The target is pterin-4-alpha-carbinolamine dehydratase.

Target sequence: MSTLNQAHCEACSAGAPQVSEAELPELLRQIPDWNIEVRDSVMQLEKVFLFKNFKFALAFTNAVGEIAEAEGHHPGLLTEWGKVTVTWWSHSIKGLHRNDFIMAARTDEVAAKAEGRK

Starting nanobody, numbered sequentially along the chain: QVQLQESGGGLVQAGGSLRLSCAASERLYFFRAIGWFRQAPGREREFLAQIRPREDSTYYAESVKDRTTISRDNAKNTVYLEMNNLNADDTGIYFCAASLVNGLLSEEVIPYWGQGTQVTVSS

A model of the two together, with the target as the first chain:
């Protein structure tokens, strides 16, 4: 399985299968600090990022938004004072696709370069 | 491939105690929840206890919480179940279960099960 942070998103049609039970451990191993949450029967990858204030939180939010636009795959972003919650899932399949793991890994790279982390 | 291996079952006297082990093929921190279920003859599998390794928190089924302890040894990738004051109703197959999904273990979403270990309580 190739390194997630070096991969690019692929087209994900409504008929594409979710990541399998067999694939999940290796994918999650590459993004070990992300949690799988289930909301309304939809599996989602989620991670909370902490910042010194709202300015840094907003800057990080925009940086994640930029990689989302570049790859054509978009997250949930909840920005609060000192905190950004990032959630990835594939709307077309109502669950997790390899793209979501790719974007989670890319989000970690953005976070590693972000200013104002706590 | 995630694997869970139970051990420590067998014959136990009523009023005695059990101590079961579950050795995992992954570091415990990898799992969001890992814990124990049991199945008595002719009955549905029931939840007993779990630990959330990252939060270092435990949760117990109400029916057994006053006599049950779940613990772990991170260096051995092993989770333990201790249960005291056993009676005949405690006879059954005890299963280790683990999940990568955040939250409480639920049989409907648990992808990883051990093969089970038999516990028989004699009077």
């Amino acid at each position: 399985m190739s390194t997630l942070n070096q991969a690019h998103c692929e087209a994900c049609s409504a008929g594409a299968p979710q990541v399998s039970e067999a694939e999940l451990p290796e994918l999650l191993r590459q993004i070990p600090d992300w949690n799988i949450e289930v909301r309304d029967s939809v599996m989602q990858l989620e991670k909370v990022f902490l910042f010194k204030n709202f300015k840094f939180a907003l800057a990080f939010t925009n940086a994640v938004g930029e990689i989302a636009e570049a790859e054509g795959h978009h997250p949930g972003l909840l920005t609060e004072w000192g905190k950004v919650t990032v959630t990835w899932w594939s709307h077309s399949i109502k669950g997790l696709h390899r793209n979501d793991f790719i974007m989670a890994a890319r989000t970690d790279e953005v976070a590693a370069k972000a200013e104002g982390r706590k | 491939q995630v694997q869970l291996q139970e051990s420590g079952g067998g014959l136990v006297q009523a009023g005695g105690s059990l101590r079961l082990s579950c050795a995992a093929s992954e570091r415990l921190y990898f799992f969001r929840a890992i814990g124990w279920f049991r199945q008595a003859p002719g009955r549905e599998r029931e939840f007993l206890a779990q630990i959330r390794p990252r939060e270092d928190s435990t949760y117990y089924a109400e029916s057994v919480k006053d006599r049950t302890t779940i613990s772990r040894d991170n260096a051995k990738n092993t989770v333990y179940l201790e249960m005291n004051n056993l009676n005949a109703d405690d006879t059954g197959i005890y299963f280790c279960a683990a999940s990568l999904v955040n939250g409480l273990l639920s049989e409907e979403v648990i992808p990883y099960w051990g093969q089970g270990t038999q516990v028989t309580v004699s009077s």

Every structure and effect described here comes from computational prediction, not from measurement.

The first variant, L100W/V101Y, changes adjacent CDR3 residues of the binder. Leu100 rests against Leu24, Pro25 and Leu28 on a target helix, and Val101 against Ile36 on a target strand. It scores far below the starting design, which remains the running best. No reliable binding pose emerges, perhaps because two large aromatic rings cannot fit where compact aliphatic side chains sit.

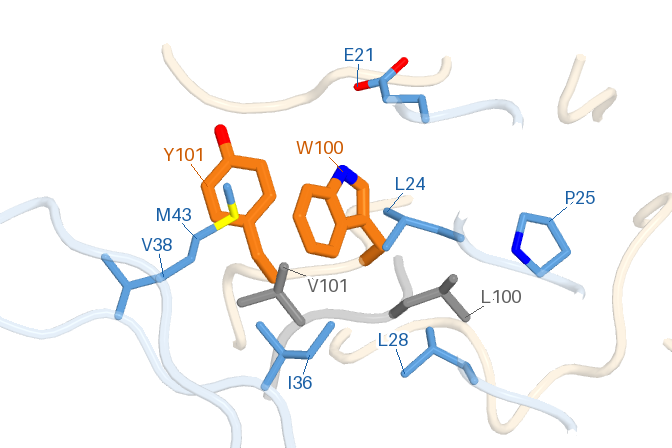
L100W/V101Y near target Leu24, Pro25, Leu28 and Ile36, with old side chains in gray, new ones in orange and target residues in blue. Only one of the repeated predictions is pictured each time, with dashes for its possible hydrogen bonds; some don't hold up in repeat predictions, and the text doesn't count them.

E26Q/L100S/V101Y/P111G alters the same pair, along with CDR1 Glu26, which forms a salt bridge with target Arg29, and CDR3 Pro111, which lies against target Glu21. The combination is predicted to be strongly deleterious, and the model cannot place it with confidence. Losing a charge pair and a hydrophobic side chain together is a plausible cause.

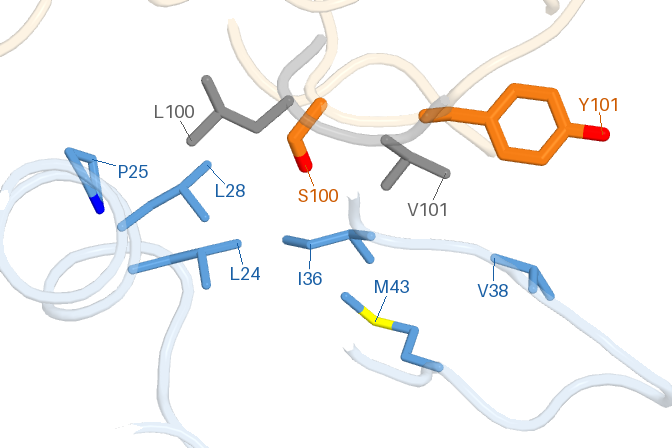
L100S and V101Y laid onto the earlier pose, near target Leu24, Leu28, Ile36 and Val38.

L100K/N102Y replaces the binder's helix-facing leucine and CDR3 Asn102. That asparagine contacts target Asn35 and Glu37, hydrogen-bonds to Glu37, and pairs its backbone with that of target Ile36. Predicted binding is much weaker, with no dependable pose. Lysine would bring charge to a nonpolar patch, and tyrosine is probably too long to reproduce the amide's hydrogen bond.

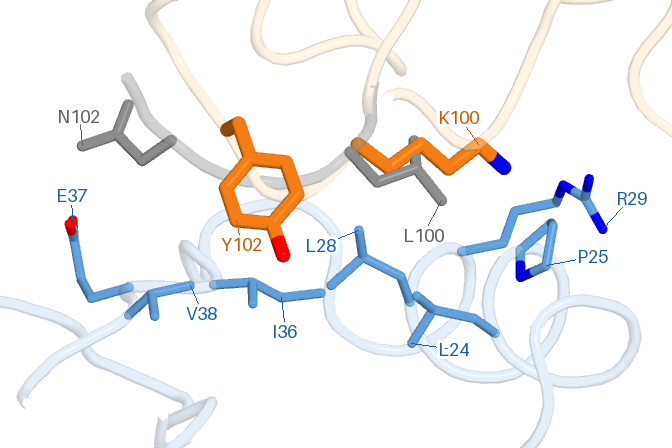
L100K and N102Y laid onto the earlier pose, near target Leu24, Leu28, Ile36 and Glu37.

F30N/L100V changes two binder residues that share the target helix: CDR1 Phe30 covers Pro25, Leu28 and Arg29, and Leu100 also reaches Pro25 and Leu28. This variant falls far below the running best, and its placement is uncertain. Both replacements are smaller and one is polar, so the helix likely loses much of its nonpolar cover.

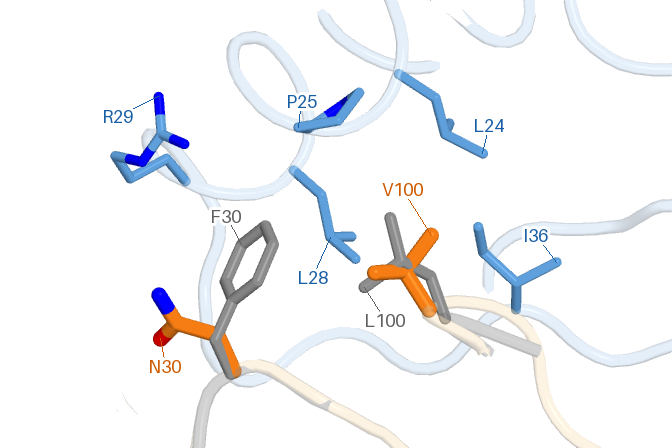
F30N and L100V laid onto the earlier pose, near target Leu24, Pro25, Leu28 and Arg29.

E26R/R32S/L100T/N102Y involves the binder's Glu26 salt bridge, Leu100 on the helix, Asn102 on the strand, and CDR1 Arg32. This arginine hydrogen-bonds to target Asn35 and to the backbone of target Pro32 and Trp34. The variant is predicted to bind far more weakly. The model finds no convincing complex, and with so many contacts disturbed, no single replacement can be blamed.

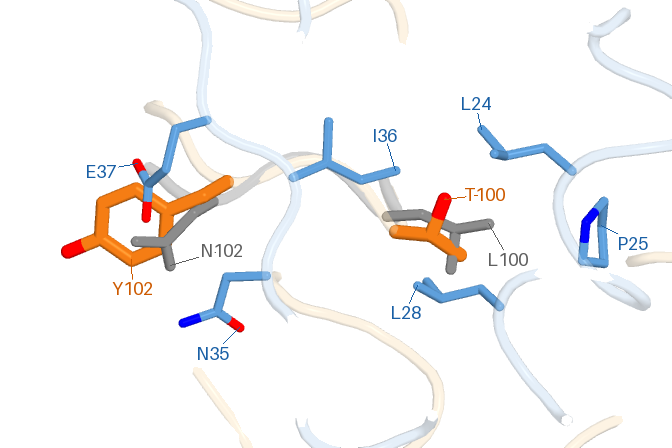
L100T and N102Y laid onto the earlier pose, near target Leu24, Leu28, Asn35 and Glu37.

F30W/R54P/N102H/P111G changes the binder's Phe30 on the helix, Asn102 on the strand and Pro111 beside target Glu21. It also replaces CDR2 Arg54, which donates a hydrogen bond to the backbone of target Pro32. The result scores far below the running best and has no trustworthy pose. Proline cannot supply that bond and may distort CDR2, while the new rings at 30 and 102 could crowd the interface.

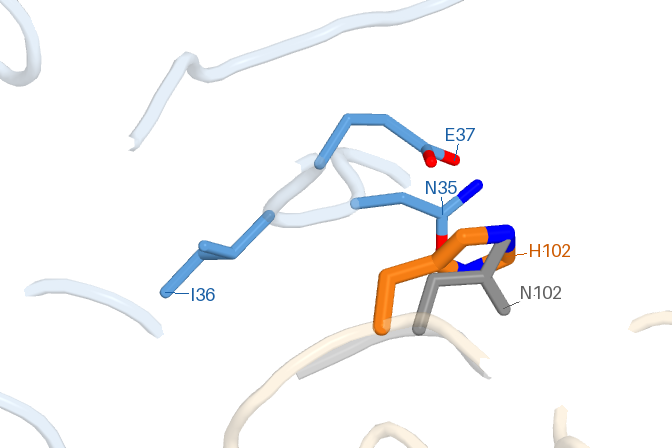
N102H beside target Asn35, Ile36 and Glu37.

In R32L/P111N, the binder's Arg32, bonded to the target's Pro32–Trp34 loop and Asn35, becomes leucine, and Pro111, against target Glu21, becomes asparagine. The predicted effect is severely deleterious, leaving the pose unresolved. A leucine side chain cannot donate hydrogen bonds, so the loop's carbonyls would probably go without their partner, although the change at 111 may contribute.

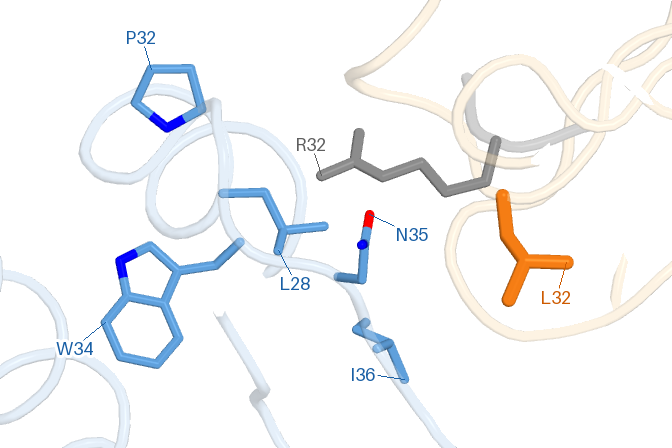
R32L near target Pro32, Trp34 and Asn35.

F30V/P111G shortens binder side chains that touch the target helix, Phe30 at Pro25, Leu28 and Arg29, and Pro111 at Glu21. It scores far below the running best. Here a pose is retained: Val30 reaches only Pro25, Gly111 just grazes Glu21, and binder Val101 picks up target Val38. Valine may be too short, or branched too near the backbone, to suit position 30, but its effect is not isolated.

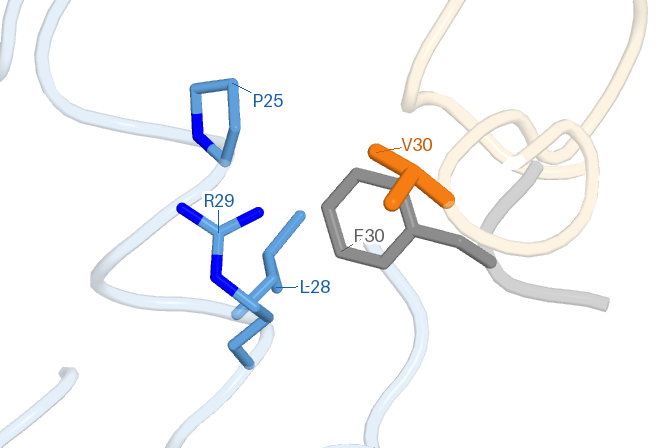
F30V beside target Pro25, Leu28 and Arg29.

R32K/Y112G exchanges the binder's loop-binding Arg32 for another cation and removes the side chain of CDR3 Tyr112, which hydrogen-bonds to the backbone of target Glu21. The pair is predicted to bind much more weakly, and no well-defined complex results. Lysine lacks arginine's broad array of hydrogen-bond donors, and glycine may loosen the base of CDR3.

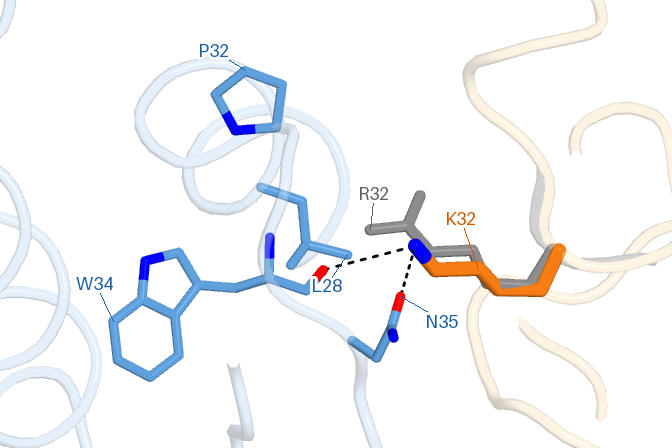
R32K near target Pro32, Trp34 and Asn35.

E26R/L100I reverses the binder charge paired with target Arg29 and swaps Leu100, on target Leu24, Pro25 and Leu28, for its isomer. This proves strongly deleterious in the prediction, with the binder's position left in doubt. Arginine facing Arg29 would turn attraction into repulsion, and isoleucine's different branching may add a packing cost.

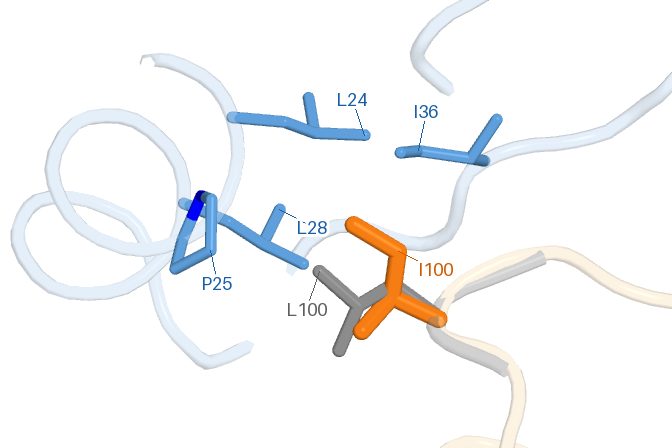
L100I laid onto the earlier pose, near target Leu24, Pro25, Leu28 and Ile36.

E26Y/R32Y/R54L/Y112N replaces the binder's salt-bridge partner for target Arg29, both arginines that bond to the backbone of target Pro32, and the tyrosine that bonds to target Glu21. It scores far below the running best and yields no credible pose. The nonpolar contact residues are unchanged, which suggests that they cannot hold the complex without these polar interactions.

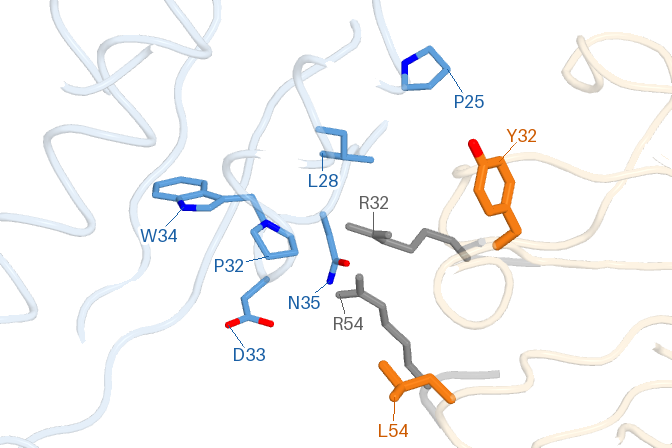
R32Y and R54L laid onto the earlier pose, near target Pro32, Asp33, Trp34 and Asn35.

E26R/R32A/R54Y/L100F again changes the binder's Glu26, paired with target Arg29, and its loop-binding Arg32 and Arg54, this time together with Leu100 on the helix. Much weaker binding is predicted, and the model settles on no firm arrangement. Charge repulsion, missing hydrogen bonds and a bulky ring at 100 could each play a part.

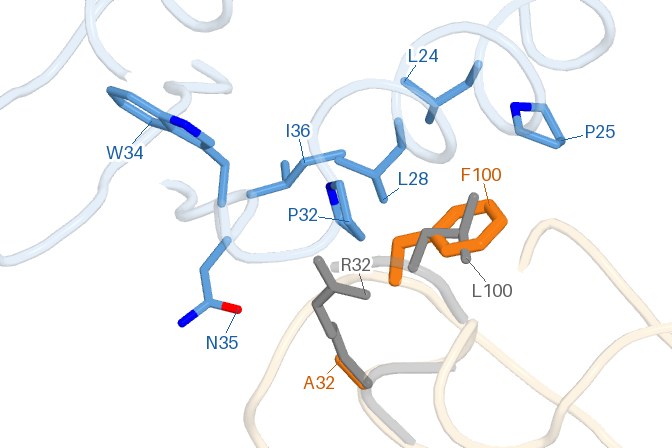
R32A and L100F laid onto the earlier pose, near target Leu24, Leu28, Pro32 and Trp34.

R54K/L100K puts lysine in place of the binder's Arg54, bonded to the backbone of target Pro32, and Leu100, seated among target Leu24, Pro25 and Leu28. The variant lands far below the running best, again without a reliable pose. Burying a charge at 100 is the likelier problem, though this pairing cannot show whether lysine is tolerated at 54.

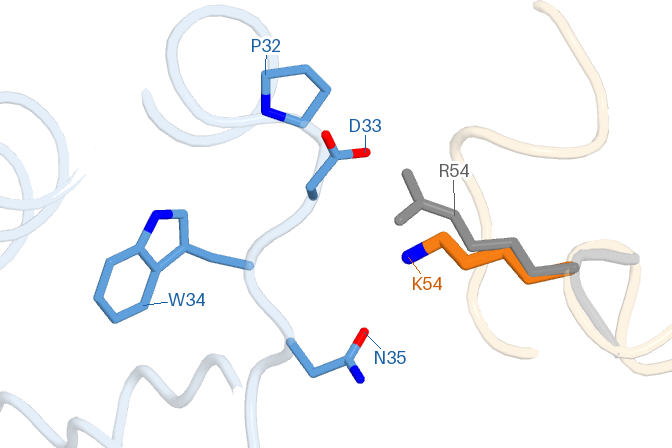
R54K laid onto the earlier pose, near target Pro32, Asp33, Trp34 and Asn35.

R32K/R54E changes only the binder arginines that bond to the target backbone, Arg32 at Pro32 and Trp34, and Arg54 at Pro32. It is predicted to bind far more weakly. Lys32 keeps the hydrogen bond to target Asn35 but loses those to the backbone, and Glu54 makes no stable contact. Binder Leu100 slips off target Pro25, while binder Val109 and Tyr112 gain packing against target Val38 and Glu21, respectively. The loop's carbonyls and acidic Asp33 appear to favor arginine, and would be expected to repel glutamate.

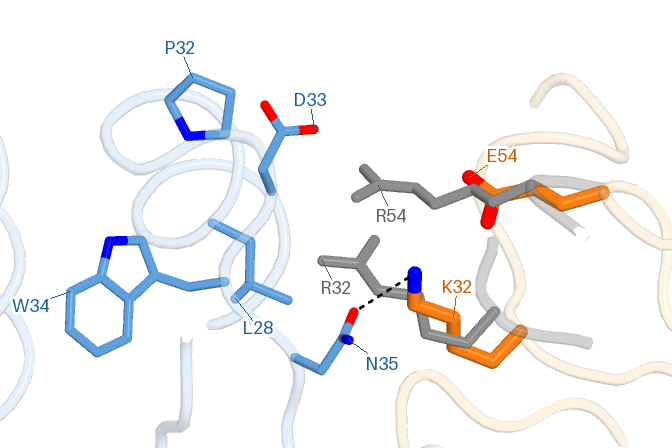
R32K/R54E near target Pro32, Asp33, Trp34 and Asn35.

R54Q/L100I makes the binder's Arg54, bonded to target Pro32, a neutral amide, and moves the branch point of Leu100, which contacts target Leu24, Pro25 and Leu28. It scores below the running best, still the starting design, though by less than the earlier variants. Gln54 only brushes Pro32, and Ile100 keeps Leu24 and Leu28 but trades Pro25 for Ile36. Binder Val101 gains target Val38, while Phe30 loses target Arg29. The lost hydrogen bond and shifted packing probably share the cost. Since Ile100 is compatible with a pose here, the charge reversal looks like the larger fault in E26R/L100I.

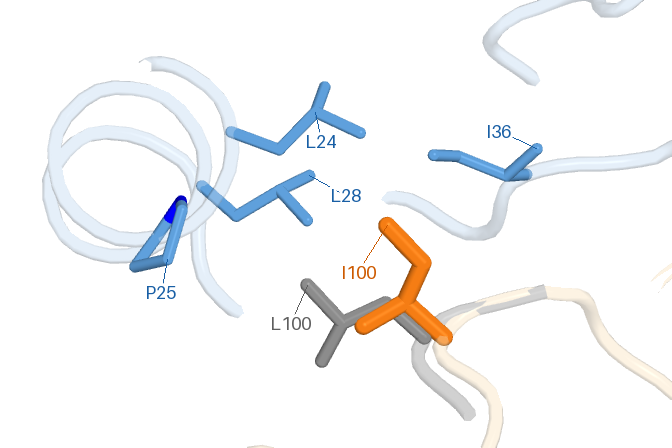
L100I near target Leu24, Pro25, Leu28 and Ile36.

V101I/P111G adds a carbon to the binder's Val101, which rests on target Ile36, and removes the ring of Pro111, which lies against target Glu21. The pair is predicted to be beneficial and becomes the running best. Ile101 spans both Ile36 and Val38, while Gly111 hardly reaches Glu21. A slightly longer aliphatic side chain plausibly fills the strand's nonpolar surface better, though neither replacement is tested alone. Gly111 also occurs in several poorly scoring variants, so it is evidently tolerable but no guarantee of a gain.

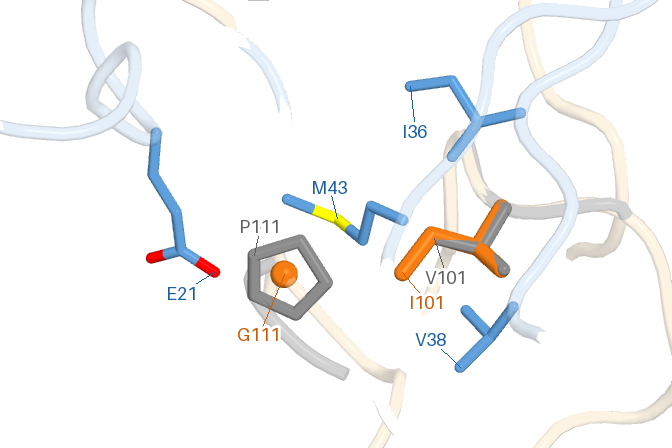
V101I/P111G near target Glu21, Ile36, Val38 and Met43.

Y29S/F30L/A33G/R52N is built on V101I/P111G. In that design, binder Phe30 touches target Pro25 and Arg29, while Tyr29 and Ala33 in CDR1 and Arg52 in CDR2 have no lasting target contact. The variant scores above the running best and takes its place. Leu30 touches only Pro25, and Ser29, Gly33 and Asn52 also make no lasting contact, but the unchanged binder Arg54 gains a salt bridge with target Asp33. The replacements may reshape the loops enough to allow that pairing, although none can be credited individually. Val30 also touched only Pro25 in a far poorer variant, so the contacts at 30 do not explain the difference.

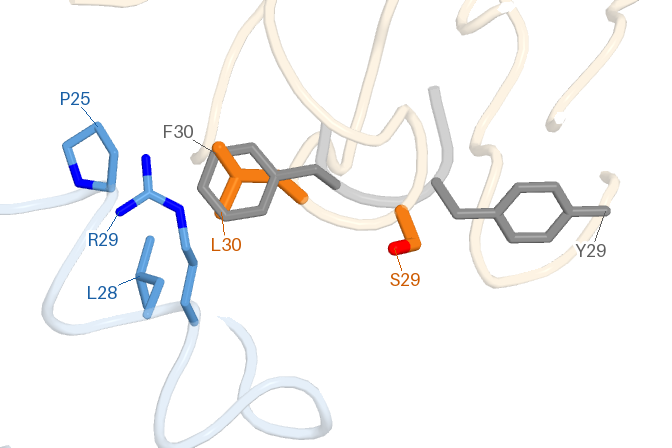
F30L and Y29S near target Pro25, Leu28 and Arg29.

The best design overall carries Y29S/F30L/A33G/R52N/V101I/P111G. It scores far above the starting design, and its interface is predicted with confidence.

Final sequence: QVQLQESGGGLVQAGGSLRLSCAASERLSLFRGIGWFRQAPGREREFLAQINPREDSTYYAESVKDRTTISRDNAKNTVYLEMNNLNADDTGIYFCAASLINGLLSEEVIGYWGQGTQVTVSS

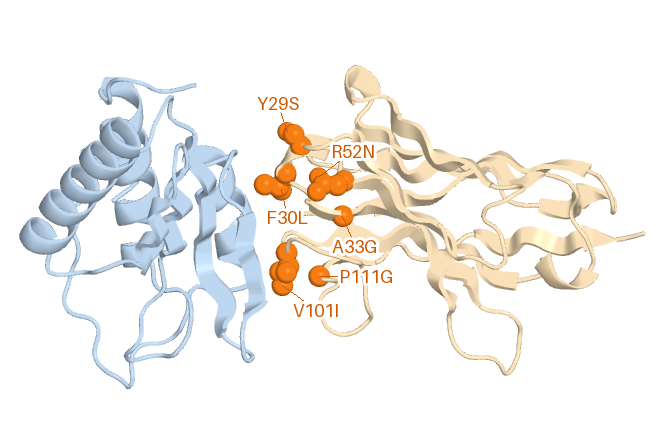
The whole final complex, with the target in pale blue, the binder in pale orange and side chains that differ from the start as orange spheres.

On this target, the predictions favor moderately sized aliphatic side chains over the helix and strand. Binder Leu100 covers target Leu24, Pro25 and Leu28, Ile101 covers Ile36 and Val38, and Leu30 joins framework Val2 on Pro25. Around this core they favor precise polar partners: binder Glu26 for target Arg29, Arg32 for the loop backbone and Asn35, Arg54 for the Pro32 backbone and Asp33, and Asn102 for Glu37, with its backbone paired to Ile36. Packing against target Glu21 from position 111 appears dispensable, and loop residues outside the interface are worth varying.

The predictions argue against aromatic rings at binder positions 100 to 102, small or charged residues at 100, a positive charge at 26, and giving up arginine at 32 or 54. Because every variant combines replacements, these preferences are inferences from the overall pattern.